# Side-chain requirements of a minibinder against an XRE-family regulator

The target is a transcriptional regulator with an XRE-family HTH domain, from Micrococcaceae.

Target sequence: MGDIIAFQPKRLNSEPPLRNVFGSILKETRQKRGERLVEVAQRAAISTQYLSEIERGRKDASSEVFASVARALDMTMFDLTSQAARQLYTTQQSVSGPVCLAA

Starting binder sequence: MSKKEKLPLARLFIFAVFQEDNHEEAIDSLRMILVEELGIKEEVSEFISKLIELKQKKRKARKEGDYAGMAEAKRELEELEEEIERAVESKN

All structures and binding effects described here are predicted by computation, and none has been measured.

## 1. F13L

F13L is strongly disfavored by the calculation. In the starting design, binder F13 projects from helix 1 and rests against target F78, T81 and S82. With leucine in its place, the complex cannot be modelled reliably. Leucine is still hydrophobic, so this patch probably needs the size and flat face of an aromatic ring. The starting design remains the incumbent, the best design so far.

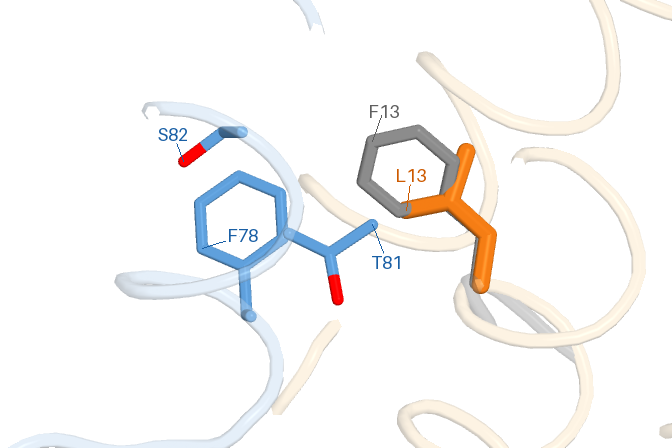
F13L laid onto the earlier pose beside target F78, T81 and S82, with the old side chain gray, the new one orange and target residues blue. Throughout, dashed lines are the polar contacts of just the one model drawn; the text follows the consensus of the predictions, so the two can differ.

## 2. R11L

The R11L variant is predicted to bind worse and is dropped. Binder R11, in helix 1, lies along target L12 and hydrogen-bonds to its backbone, despite the like charge of target K10 nearby. Leucine removes that repulsion, but it cannot make the bond and only grazes target L12. The arginine's reach and hydrogen bond appear to outweigh its electrostatic cost.

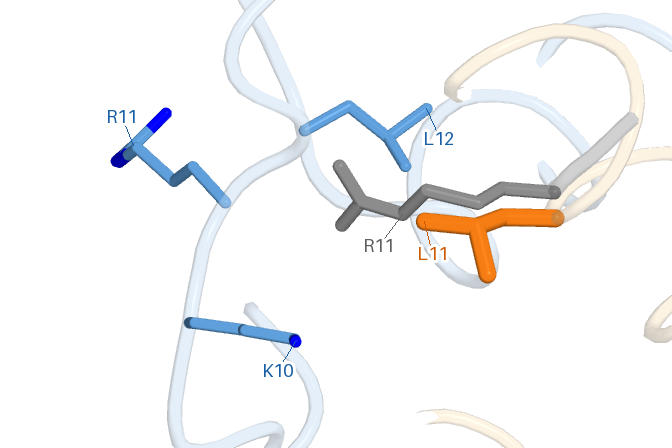
R11L with target K10, R11 and L12.

## 3. A16L/E37L

The calculation heavily disfavors A16L/E37L. Binder A16, in helix 1, sits against target M77 and F78, while E37, in helix 2, meets target Y89. The variant has no dependable binding geometry and is discarded. Leucine may be too large for the space alanine occupies, although the loss of the glutamate could also contribute.

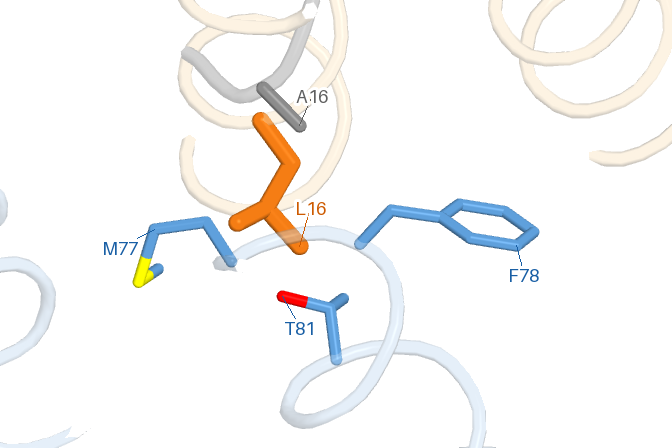
A16L laid onto the earlier pose, with target M77, F78 and T81.

## 4. E5T

With E5T, the design is predicted to bind better. Binder E5, early in helix 1, only brushes target P17 and Q92. Threonine instead settles against target L18, and the neighboring binder K4 gains contact with target E15. A short, uncharged side chain with a methyl group plausibly suits a site flanked by a leucine and an acidic residue. This variant becomes the incumbent.

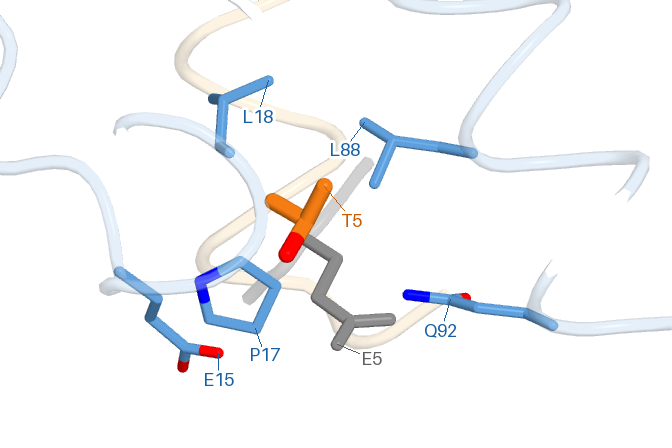
E5T among target E15, P17, L18, L88 and Q92.

## 5. A16L/M70L

A16L/M70L is predicted to bind far worse than the incumbent, which is retained. No trustworthy complex emerges. Binder M70, in helix 4, has no persistent target contact, whereas A16 is set against target M77 and F78. Two heavily disfavored variants now share A16L, which points to crowding at position 16, though neither tests that mutation alone.

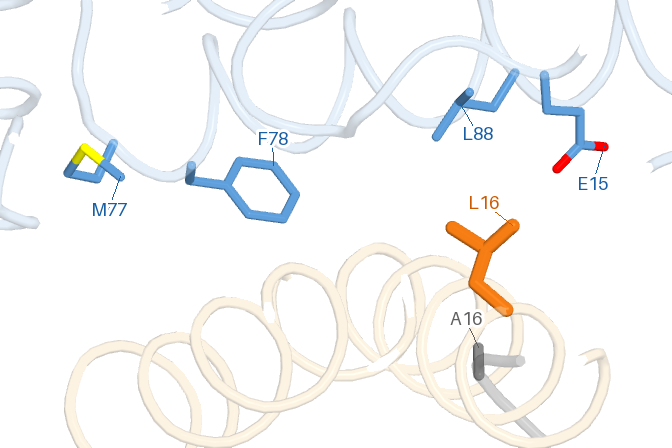
A16L with target E15, M77, F78 and L88.

## 6. F13L/F15Q

Combining mutations in F13L/F15Q is sharply disfavored by the calculation, and neither is kept. In the incumbent, binder F13 covers target F78, T81 and S82, and F15, also in helix 1, spans target S63, E64, A67 and M77. Without the two rings, the binder's placement becomes uncertain. Because F13L has this effect alone, the variant says little about glutamine at position 15.

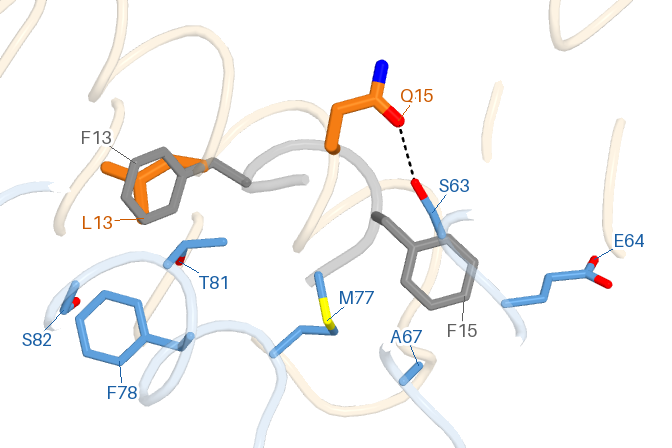
F13L/F15Q with target S63, E64, A67, M77, F78, T81 and S82.

## 7. A26R/K74E

For A26R/K74E, predicted binding is much worse, and the incumbent stands. Binder A26, in helix 2, lies at the edge of target F78, and K74, in helix 4, forms a salt bridge with target E64. The variant gives no reliable model of the complex. Arginine may crowd F78, and glutamate would turn an attractive charge pair into a repulsive one. Either could explain the result.

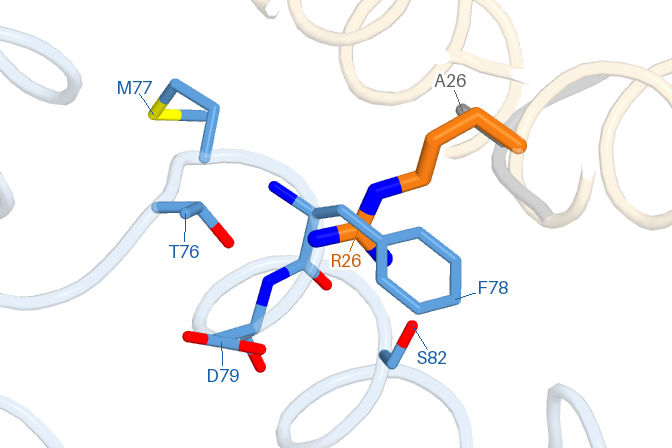
A26R laid onto the earlier pose, near target T76, M77, F78, D79 and S82.

## 8. F15V/M32L/R62F

The triple mutation F15V/M32L/R62F is strongly disfavored by the calculation and is set aside. Binder F15 lies across target S63, E64, A67 and M77, and M32, in helix 2, touches target C100. Binder R62, in helix 3, makes no lasting contact. The variant cannot be placed with confidence. Valine is too short to cover the same surface as phenylalanine and is less suited to a helix, making F15V a likely but unproven cause.

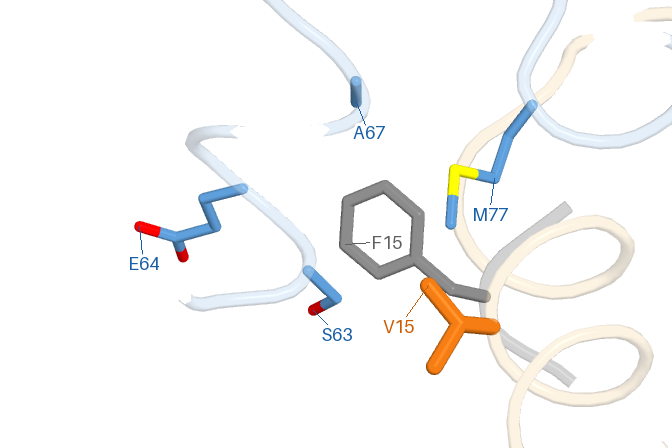
F15V beside target S63, E64, A67 and M77.

## 9. F13G/S29Y/R62Q

F13G/S29Y/R62Q is predicted to bind far worse, so none of these mutations is carried forward. Again there is no credible bound arrangement. Glycine removes the binder ring that covers target F78, T81 and S82, and may also loosen helix 1. Binder S29, in helix 2, only skims target F78, where tyrosine would add considerable bulk, and R62 lies outside the interface. Given the result for F13L, losing F13 is probably enough.

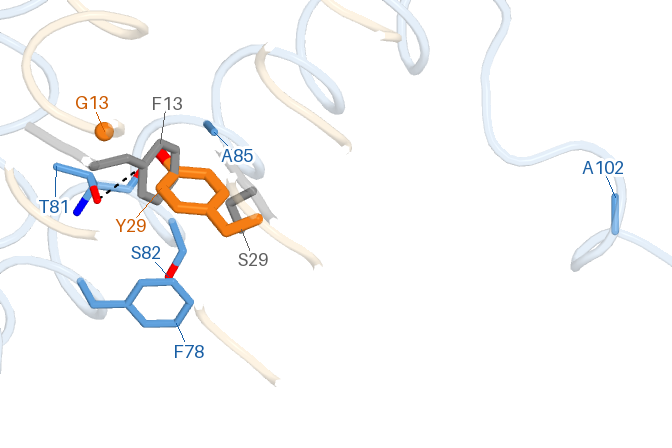
S29Y and F13G with target F78, T81, S82, A85 and A102.

## 10. F15Y/I33F

The calculation favors F15Y/I33F, which becomes the incumbent. Binder Y15 keeps the phenylalanine's contacts with target S63, E64, A67 and M77. Its hydroxyl may suit this partly polar surface, although no new hydrogen bond appears there. In helix 2, binder I33 has no regular partner, and F33 reaches target Y89 only faintly.

The binder also shifts on the target. Its T5 leaves target L18 to lie against and hydrogen-bond with target E15, which also bonds to the backbone of binder S2. Binder K4 loses E15, and M1 no longer rests on target Q92. The gain may come from this rearrangement and cannot be assigned to either mutation.

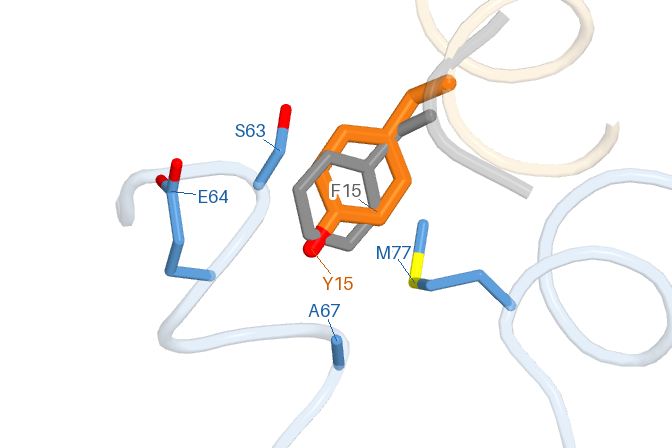
F15Y with target S63, E64, A67 and M77.

## 11. L12H/M32R

L12H/M32R is predicted to bind better and takes over as the incumbent. Binder L12, in helix 1, contacts target F22, S63, M77 and T81. Histidine gives up T81 but reaches F66 and hydrogen-bonds to S63. A ring with polar nitrogens seems well matched to a hydrophobic site that includes a serine.

Nearby, binder P8 gains target L18 and binder L9 gains target F22 and T81, while Y15 loses target M77. Binder position 32 has no consistent contact before or after, so L12H is the likelier contributor, though it is not isolated.

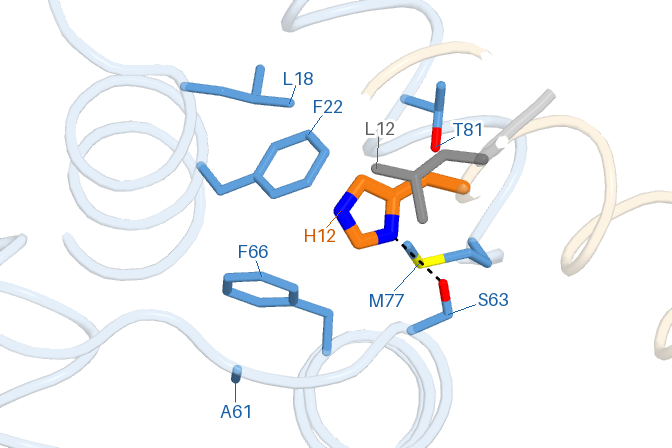
L12H among target L18, F22, A61, S63, F66, M77 and T81.

## 12. Q19V/E20D/F33I

Q19V/E20D/F33I is favored by the calculation, and all three mutations pass into the new incumbent. Binder Q19, in helix 1, has no stable contact, whereas valine lightly touches target A67 and M77. In the following loop, D20 does what E20 did, lying against target T76 and M77 and hydrogen-bonding to the backbone of M77 and F78. The shorter acid may hold these bonds with less loss of flexibility. F33I restores the original residue and gives up the faint contact with target Y89.

Elsewhere, binder H12 gains target T81 and the M1 backbone bonds to target Q92, but the recent gains of P8 and L9 disappear. These exchanges do not reveal which mutation matters most.

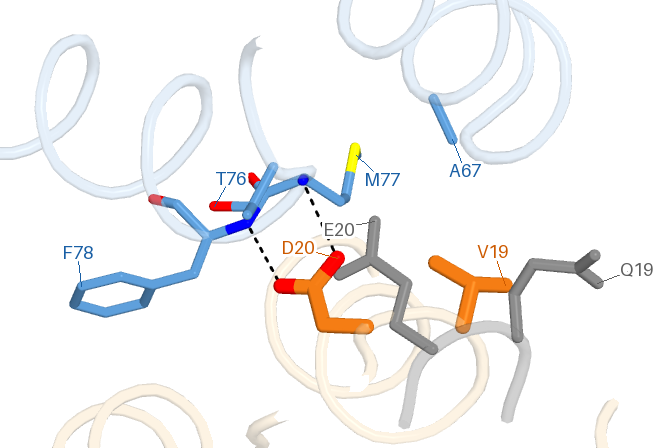
E20D and Q19V with target A67, T76, M77 and F78.

## 13. M1P/E25G

M1P/E25G leaves predicted binding essentially unchanged, and the incumbent stays. Binder M1, at the N-terminus, rests on target L88 and Y89 and makes a backbone hydrogen bond to Q92. Proline touches Y89 and Q92 but loses both L88 and the bond. In helix 2, binder E25 leans on target F78, which glycine scarcely reaches. The contacts do not explain why these losses carry no net cost.

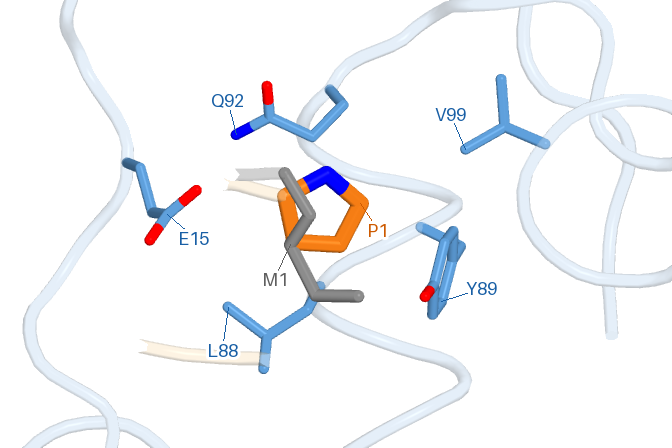
M1P with target E15, L88, Y89, Q92 and V99.

## 14. D28R/K55R

The calculation is indifferent to D28R/K55R, which is not adopted. Neither binder position 28, in helix 2, nor position 55, in helix 3, engages the target steadily before or after mutation. Even a charge reversal is tolerated here, presumably because the side chain has no partner across the interface.

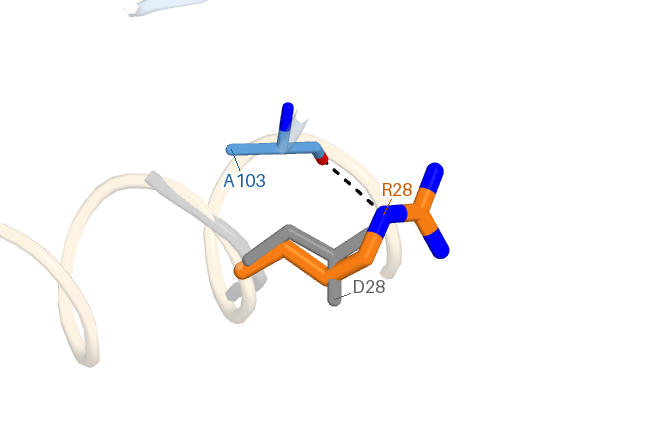
D28R with target A103.

## 15. F13R

F13R is predicted to bind far worse and is rejected. The incumbent's F13 covers target F78, T81, S82 and A85, of which arginine keeps only T81. The disruption spreads: binder H12 loses target T81, Y15 loses target A67, and the salt bridge from K74 to target E64 breaks. Arginine is large, but it is charged and flexible. Together with F13L, this suggests that the site needs bulk, hydrophobicity and ring shape together.

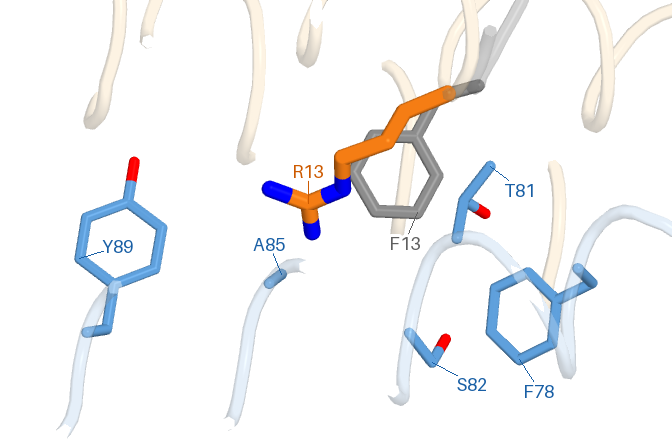
F13R beside target F78, T81, S82, A85 and Y89.

## 16. M1P

On its own, M1P is disfavored by the calculation and is not kept. Binder P1 still touches target L88 and Y89, but the backbone hydrogen bond to Q92 is gone. Binder K6, P8 and L9 gain target Y89, L18 and F22, respectively, while H12 loses target T81, F13 loses S82 and Y15 loses A67. Proline thus seems to trade central contacts for others nearer the N-terminus. Since M1P/E25G is neutral, the penalty may depend on context, or E25G may offset it.

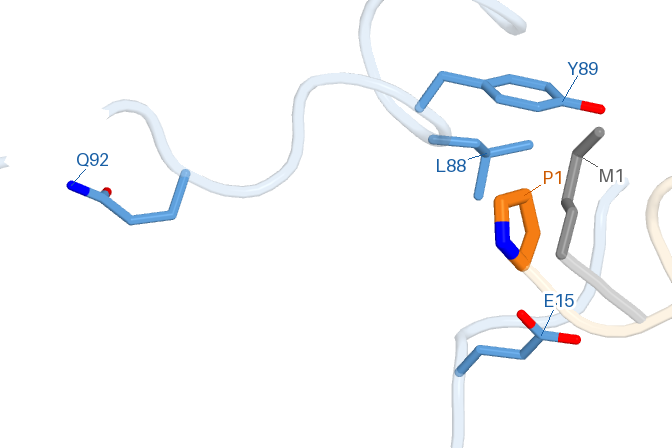
M1P near target E15, L88, Y89 and Q92.

## The resulting design and what the target wants

The best design is variant 12, which differs from the start by E5T/L12H/F15Y/Q19V/E20D/M32R. It is predicted to bind far better than the starting design, and its interface is modelled with confidence.

Final binder sequence: MSKKTKLPLARHFIYAVFVDDNHEEAIDSLRRILVEELGIKEEVSEFISKLIELKQKKRKARKEGDYAGMAEAKRELEELEEEIERAVESKN

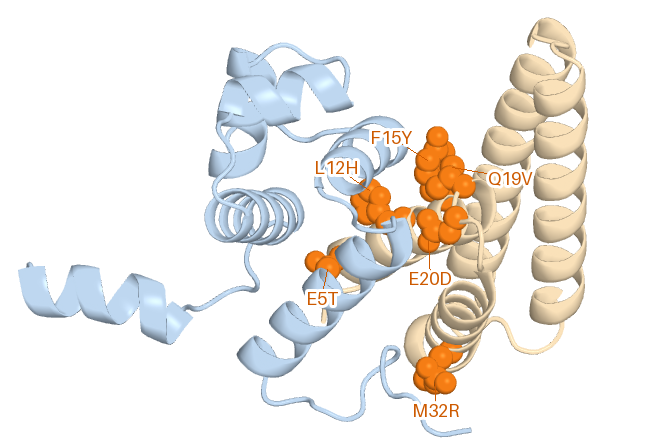
The final complex, with the target pale blue, the binder pale orange and side chains that differ from the start shown as orange spheres.

The predictions favor an interface carried by binder helix 1 and the loop after it. The clearest preference is for phenylalanine at position 13, over target F78, T81, S82 and A85. With less certainty, because the mutations came in groups, they favor histidine at 12 to bond with target S63 beside F22 and F66, an aromatic ring at 15 over target S63, E64 and A67, and a small residue at 16 against target M77 and F78. An acid at 20, aspartate in the best design, engages the backbone of those last two residues.

Around this core, the predictions favor threonine at 5 near target E15, methionine at 1 against target L88 and Y89, and arginine over leucine at 11, although R11 is not among the final steady contacts. Lysine at 74, paired with target E64, appears worth keeping. They argue most strongly against losing the ring at 13, and more tentatively against shrinking 15, enlarging 16 or 26, reversing the charge at 74 or placing proline at 1.